# A nanobody against a TOBE domain-containing protein

## The target surface

The nanobody covered a surface of a bacterial TOBE domain-containing protein made of strands, an adjoining loop, a short helical stretch and the amino terminus. Leucine and isoleucine side chains lay there among lysines, an arginine and several acidic residues.

Target sequence: MNILKGEIENIKVSGSLSLVHINVLKTRISAIVIDTPKTEPFLKIGNNIDVVFKETEVIIGKGIHHNISMQNKFIGNILSIESRDLLSKLVVNTSVGKITSIITTNAVKQLELEIGTEVTAMVKTNEIMLSE

Starting nanobody sequence: DVQLVESGGGLVQPGGSLRLSCAASGFTLSDYIVGWFRQAPGKEREFIGAIVWVFGATFYAVSVKGRFTISRDNSKNTLYLQMNSLRPEDTAVYYCAATTSLDFENEGNYLYWGQGTLVTVSS

The predicted pose of the binder on its target:
Amino acid sequence: MNILKGEIENIKVSGSLSLVHINVLKTRISAIVIDTPKTEPFLKIGNNIDVVFKETEVIIGKGIHHNISMQNKFIGNILSIESRDLLSKLVVNTSVGKITSIITTNAVKQLELEIGTEVTAMVKTNEIMLSE
Amino acid sequence: DVQLVESGGGLVQPGGSLRLSCAASGFTLSDYIVGWFRQAPGKEREFIGAIVWVFGATFYAVSVKGRFTISRDNSKNTLYLQMNSLRPEDTAVYYCAATTSLDFENEGNYLYWGQGTLVTVSS
Repeated sequence: MNILKGEIENIKVSGSLSLVHINVLKTRISAIVIDTPKTEPFLKIGNNIDVVFKETEVIIGKGIHHNISMQNKFIGNILSIESRDLLSKLVVNTSVGKITSIITTNAVKQLELEIGTEVTAMVKTNEIMLSE
Repeated sequence: DVQLVESGGGLVQPGGSLRLSCAASGFTLSDYIVGWFRQAPGKEREFIGAIVWVFGATFYAVSVKGRFTISRDNSKNTLYLQMNSLRPEDTAVYYCAATTSLDFENEGNYLYWGQGTLVTVSS
């Protein structure tokens, strides 16, 4: 799991869903959760929370500009690549900290990813979990 | 032939513990994401958790987080599910399965399945 420490900045409720904006080291993270402040009292502006997402849900784009609907984008440089036959584990150094991604080894080869490559780590809003 | 075989199911009282095993034969688990699923009577099969074998990264469904632990033994080609603080709602047939898909919560992506082992939590 990737775990980032943040503070809730804003909550917009629609039905059973909430759009939560979290500040992590002056970077805004967006999460769509199936909870509201009424169902989960820790969902409160100003609260410190953990922002949690799976390594397998982190998409890697080569370069810094991506015309894609991903709301959570973290520009950084690859610190390490551990490649096996089918799967590779990447660590990316970003402004929000180190982010780990598990992708296919074919993707590493096709994108020609190496240590030092400038990349964008991306995660969908609905793949973010919030925890006390 | 490729086989996954679960074992360790049985009858246990609420609050008790069980350890399930899933042994693989005919292939190595090192190239797979290996998951646990369960199916309670009259319900759809649900995702419990998974491990990315080669890296040891583990993932859990909210319903079991903090109570269940997935581990592996490379030398035995065997996956384990340690179940603690068992509740009556944990009563189900438990399955192990293997996938190469990074979308590992989707049971439709799993290539190999075990036969299942029954866990009954009742006083």

All structures and effects described here were predicted, and none came from a binding measurement. Residues are numbered sequentially along each chain, without an antibody numbering scheme.

At the start, the binder's CDR1 loop placed Asp31 against target Leu86. From CDR2, Val52, Val54 and Phe55 covered the region around target Arg84 and Ile102, while Phe59 reached target Met1. From CDR3, Leu102, Phe104 and Glu105 met the region around target Lys54, Thr56 and Ile103. Each variant was made from and compared with the template, meaning the best design up to that point.

## CDR3 and CDR1 contacts

F104I probably brought a gain in predicted affinity. In CDR3, Phe104 had rested against target Lys54 and Thr56, whereas isoleucine kept only the Lys54 contact, and binder Phe59 now reached target Thr56. The smaller hydrophobic side chain may have let the neighboring loops settle more comfortably. This variant became the template.

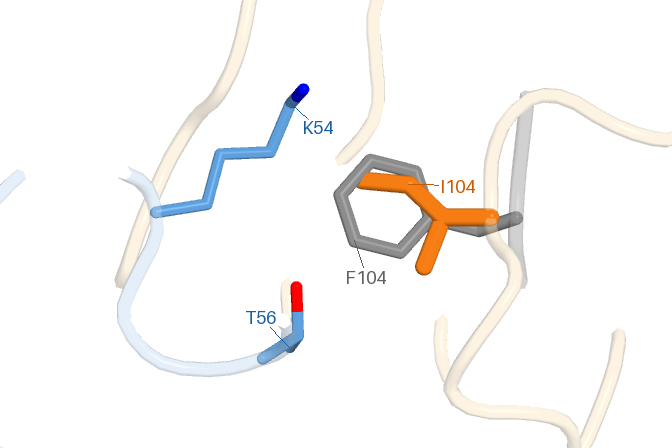
F104I is shown near target Lys54 and Thr56, with the old side chain gray, the new one orange and target residues blue. In every panel, a dashed line is a polar contact in that particular model; the discussion ignores those that don't recur across predictions.

L102T was predicted to disfavor complex formation strongly. Leu102 in CDR3 had lain against target Thr56, Ile102 and Ile103, and with threonine there the binder could not be placed reliably. Threonine is shorter and carries a hydroxyl, so it probably covered this largely nonpolar patch poorly. Leucine stayed.

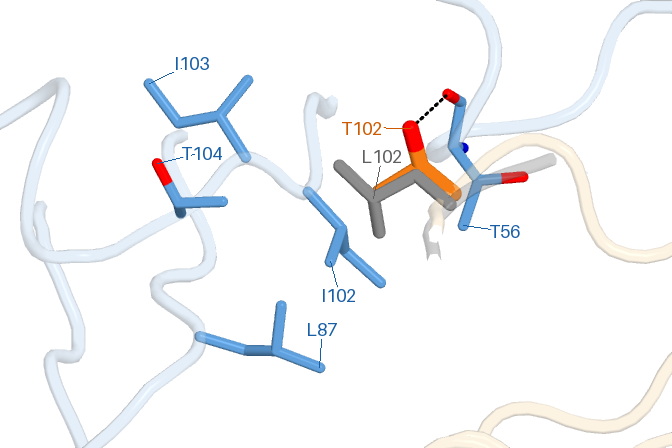
L102T is shown with target Thr56, Leu87, Ile102, Ile103 and Thr104.

For this binder, D31M greatly hindered modelled binding and was dropped. Asp31 in CDR1 had touched target Leu86 while sitting near the like charge of target Asp85. Methionine might seem to suit both neighbors, yet no dependable arrangement of the complex emerged. The original contacts did not explain the loss.

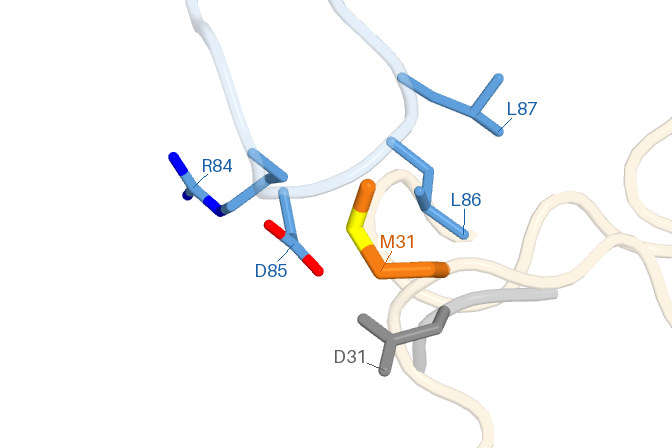
D31M is overlaid on the earlier template's pose beside target Arg84, Asp85, Leu86 and Leu87.

The computed consequence of E105W was much weaker binding. Glu105 in CDR3 had formed a salt bridge with target Lys54, and the tryptophan variant had no well-defined position on the target. A bulky, neutral ring cannot supply that charge pairing, which plausibly accounted for the loss. The template kept glutamate.

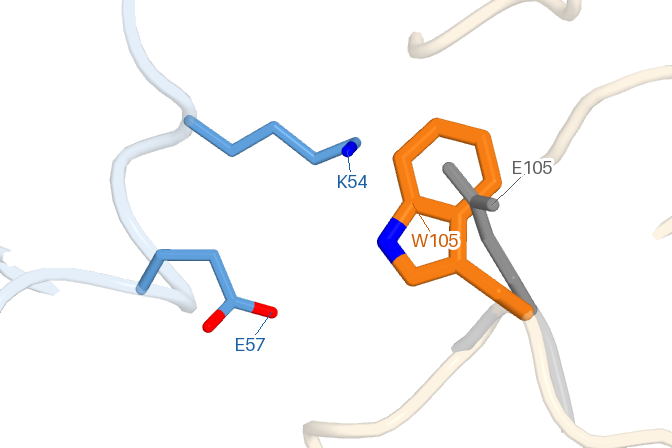
E105W is overlaid on the earlier template's pose near target Lys54 and Glu57.

## CDR2 at the amino terminus and strands

The predictions for F59M pointed to a large gain in affinity. Like the phenylalanine before it, binder Met59 contacted target Met1, Lys54 and Thr56. Next door, binder Thr58 gained a backbone-to-backbone hydrogen bond with target Met1, although binder Glu105 also came near the negative charge of target Glu57. The flexible methionine may have let the backbones meet while preserving the packing. F59M joined F104I in the template.

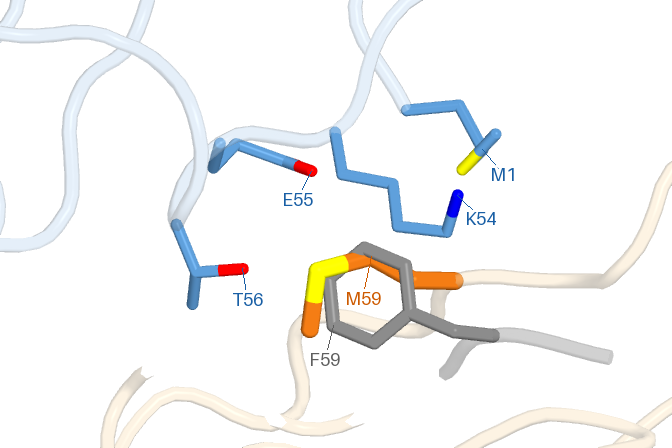
F59M appears among target Met1, Lys54, Glu55 and Thr56.

F55R was expected to make complex formation far less favorable. Binder Phe55 had spread across target Glu82, Arg84, Leu87, Ser88, Lys89 and Ile102, and arginine left the docking uncertain. Despite the nearby glutamate, a positive side chain probably fitted badly between the target's arginine and lysine, and it gave up the ring's broad nonpolar face. Phenylalanine was retained.

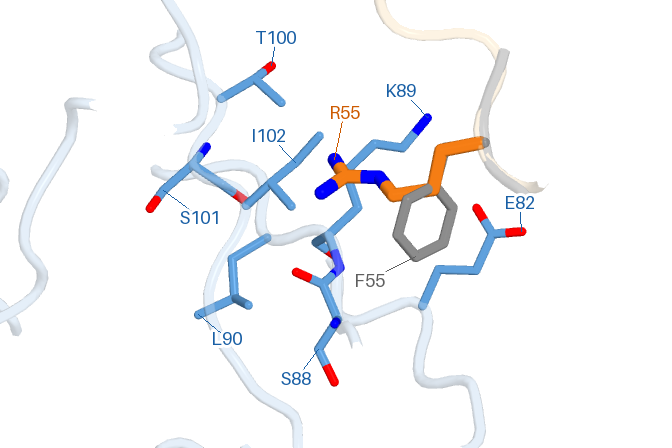
F55R is laid onto the earlier template's pose near target Glu82, Ser88, Lys89 and Ile102.

## The surface around target Thr56

In this binder, L102N severely hindered predicted binding and was discarded. Binder Leu102 now contacted target Thr56, Leu87 and Ile103, while asparagine yielded no trustworthy model of the complex. Because asparagine is close to leucine in size, the result suggested that nonpolar character mattered here.

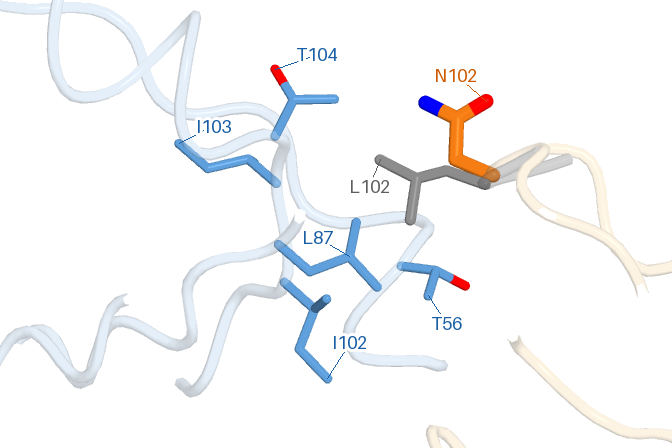
L102N is laid onto the earlier template's pose beside target Thr56, Leu87 and Ile103.

I104W resulted in greatly weakened binding in the model. Binder Ile104 had only grazed target Lys54 and Thr56, yet with tryptophan the binder found no convincing placement. Together with the earlier gain on replacing phenylalanine, this suggested limited room for large rings. Isoleucine remained.

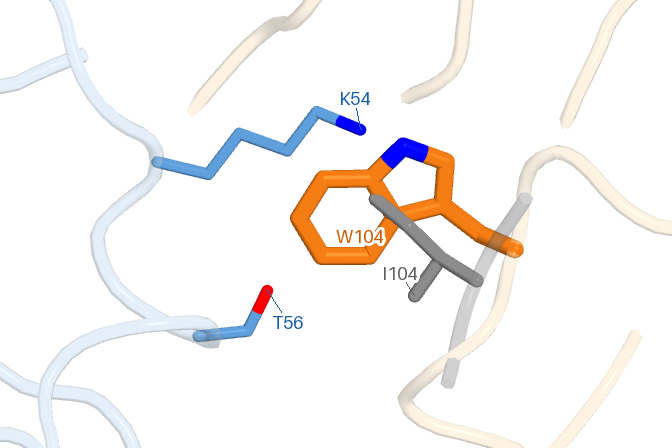
I104W is drawn with target Lys54 and Thr56.

For M59H, the prediction was a large loss in affinity. Histidine kept the contacts that binder Met59 had made with target Met1, Lys54 and Thr56, and added a hydrogen bond to target Glu55. Binder Glu105 also ceased to lie near target Glu57. These seemingly helpful changes did not account for the outcome, though partly burying the polar imidazole may have carried a cost. Methionine stayed.

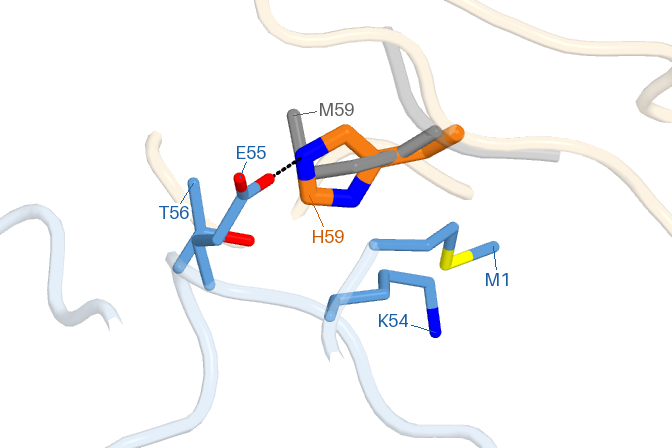
M59H is shown among target Met1, Lys54, Glu55 and Thr56.

L102F strongly disfavored the computed complex and was set aside. The ring kept leucine's contacts with target Thr56, Leu87 and Ile103 and added target Ile102, while binder Glu105 was no longer close to target Glu57. Nothing in those contacts showed a penalty. One possibility was that the larger, rigid ring fitted the patch less well than leucine.

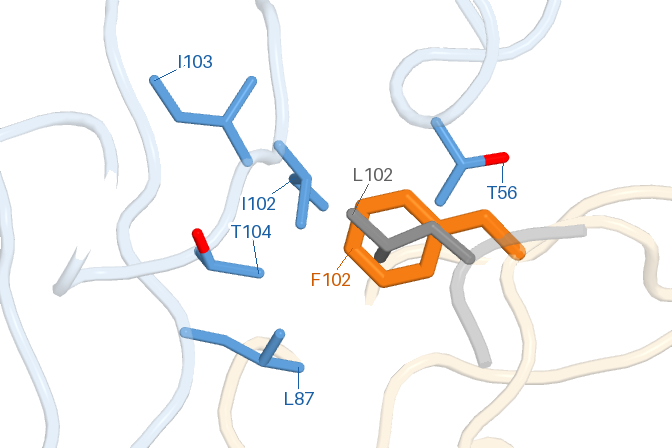
L102F is drawn against target Thr56, Leu87, Ile102, Ile103 and Thr104.

## Nonpolar side chains across CDR2 and CDR3

For this nanobody, V54Q was predicted to hinder binding greatly. Both valine and glutamine at this CDR2 position leaned on target Arg84. Binder Ile33 gained contact with target Leu87, and binder Asp31 and Glu105 lost their proximity to target Asp85 and Glu57, respectively. The contacts again left the loss unexplained, although compact valine may have suited the arginine's hydrocarbon stem better than a polar amide. Valine was kept.

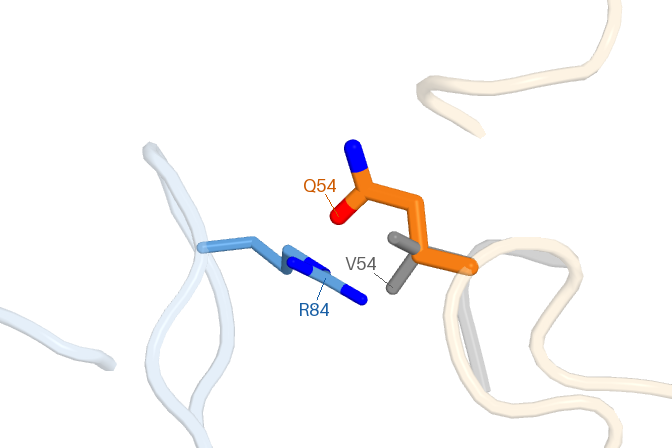
V54Q is shown next to target Arg84.

The predicted consequence of M59Y was roughly preserved binding. Tyrosine retained methionine's contacts with target Met1, Lys54 and Thr56, and both touched and hydrogen-bonded to target Glu55. The backbone bond between binder Thr58 and target Met1 disappeared, as did the close approach of binder Glu105 to target Glu57. Gains and losses may have cancelled. Since histidine had also bonded to target Glu55, that bond alone was a poor guide to the outcome. The template kept Met59.

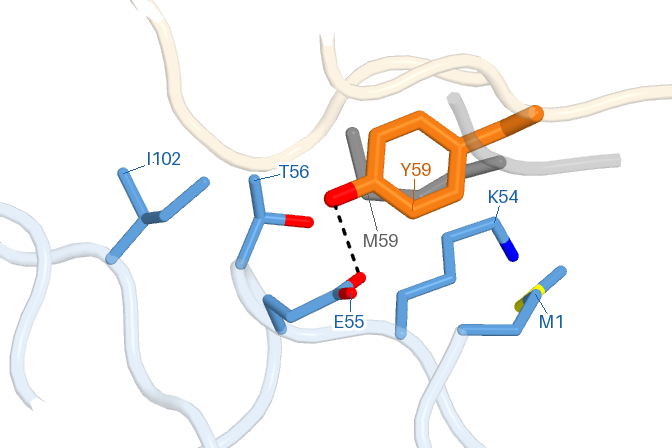
M59Y appears with target Met1, Lys54, Glu55, Thr56 and Ile102.

L102G read as a steep loss in predicted affinity and was not carried forward. Glycine removed the side chain that had met target Thr56, Leu87 and Ile103, and the binder's placement became uncertain. Lost nonpolar packing and a more mobile CDR3 could both have contributed.

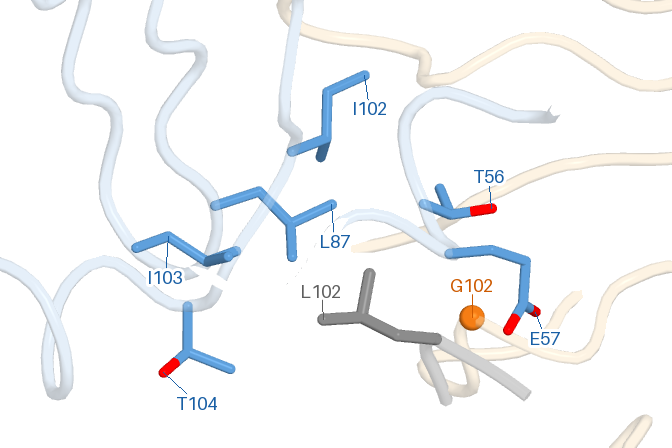
L102G is shown facing target residues including Thr56, Leu87, Ile102 and Ile103.

A57I likely favored complex formation, according to the model. Ala57 in CDR2 had only brushed target Glu55 and Ile102, whereas isoleucine settled against both and reached target Lys89. Binder Met59 also gained contact with target Glu55, while binder Val52 lost its contact with target Ile102. The larger branched side chain apparently filled space that alanine had left open. A57I entered the template.

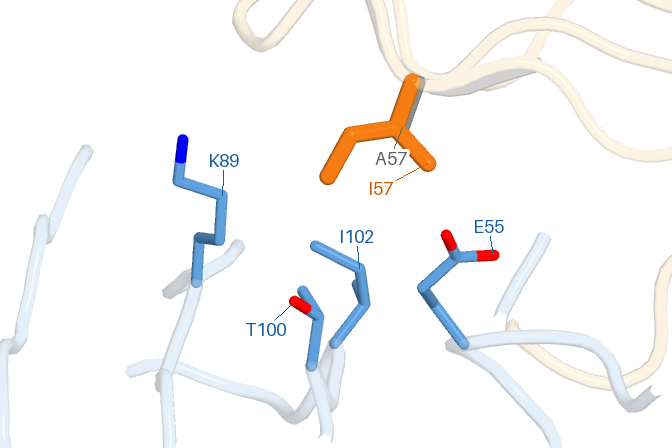
A57I is drawn with target Glu55, Lys89, Thr100 and Ile102.

## The CDR1 edge and the CDR3 patch

For this binder, S30D was essentially neutral for predicted binding. Neither serine nor aspartate at this CDR1 position made a persistent contact with the target, which probably explained why the added charge mattered little. Binder Met59 lost its contact with target Glu55 without evident cost. Serine stayed in the template.

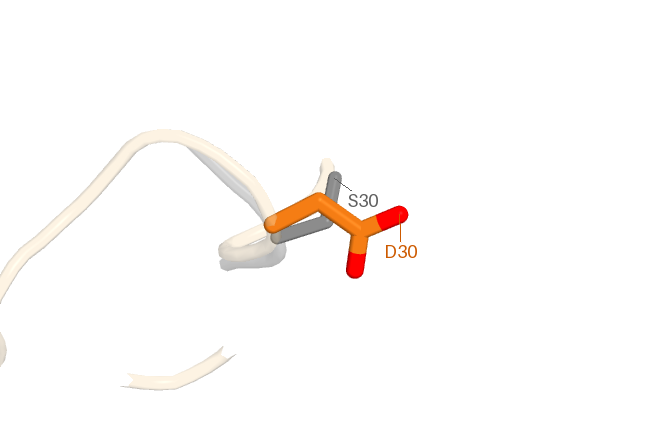
S30D is shown with no target residue near enough to be drawn.

The consequence of L102F, now on the template carrying Ile57, was weakened binding in the prediction. Leucine had contacted target Leu87 and Ile103, and phenylalanine added target Thr56, Ile102 and Thr104. Binder Ile104 gained packing against target Lys54, but binder Met59 lost target Glu55. In the binder's framework, Lys65 lost both its contact with target Val52 and its hydrogen bond to target Ser131. The ring may have shifted the binder, gaining local contacts at the expense of the wider fit. Leucine was retained.

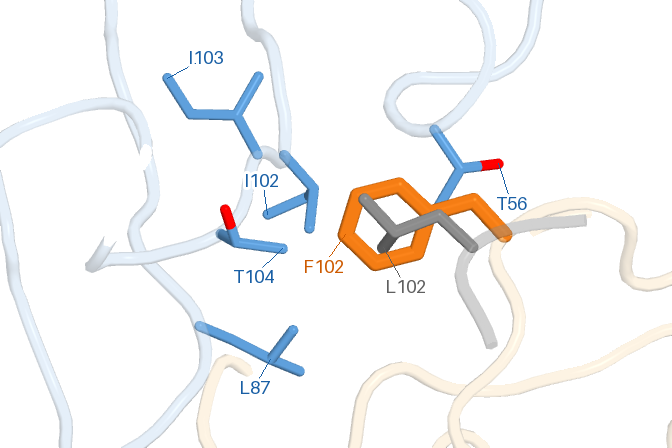
L102F appears beside target Thr56, Leu87, Ile102, Ile103 and Thr104.

## The whole interface

The best design combined A57I+F59M+F104I and was predicted to bind far better than the starting nanobody, with a confidently modelled interface.

Final nanobody sequence: DVQLVESGGGLVQPGGSLRLSCAASGFTLSDYIVGWFRQAPGKEREFIGAIVWVFGITMYAVSVKGRFTISRDNSKNTLYLQMNSLRPEDTAVYYCAATTSLDIENEGNYLYWGQGTLVTVSS

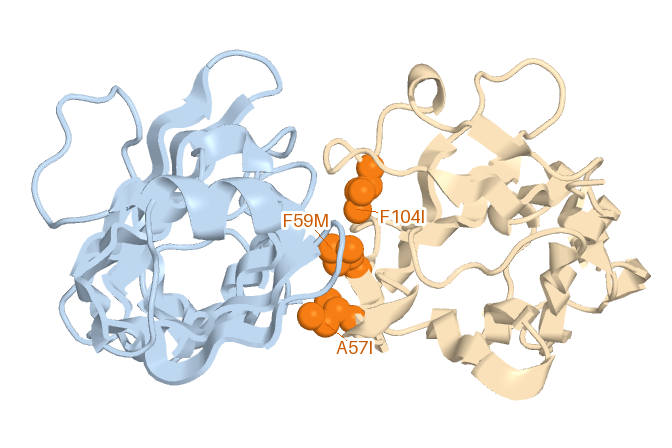
The final complex is shown with the target pale blue, the binder pale orange and the side chains of A57I+F59M+F104I as orange spheres.

The predictions favored a binder with well-fitted nonpolar side chains in CDR2. Phe55 covered the strand surface around target Leu87 and Ile102, compact Val54 met target Arg84, and Ile57 reached target Glu55, Lys89 and Ile102. Beside the target's amino terminus, methionine or tyrosine served best at binder position 59, with methionine accompanied by a backbone hydrogen bond from binder Thr58.

In CDR3, they favored leucine at 102 against target Leu87 and Ile103, isoleucine over a large ring at 104, and glutamate at 105 to pair with target Lys54. In CDR1, aspartate was preferred to methionine at 31 despite a nearby like charge, while position 30 accepted serine or aspartate.

The binder substitutions they disfavored were polar or charged replacements at 54 and 55, histidine at 59, tryptophan at 104 or 105, and every alternative tried at 102, whether smaller, more polar or aromatic. On this surface, matching side-chain size and character appeared to matter more than simply adding contacts.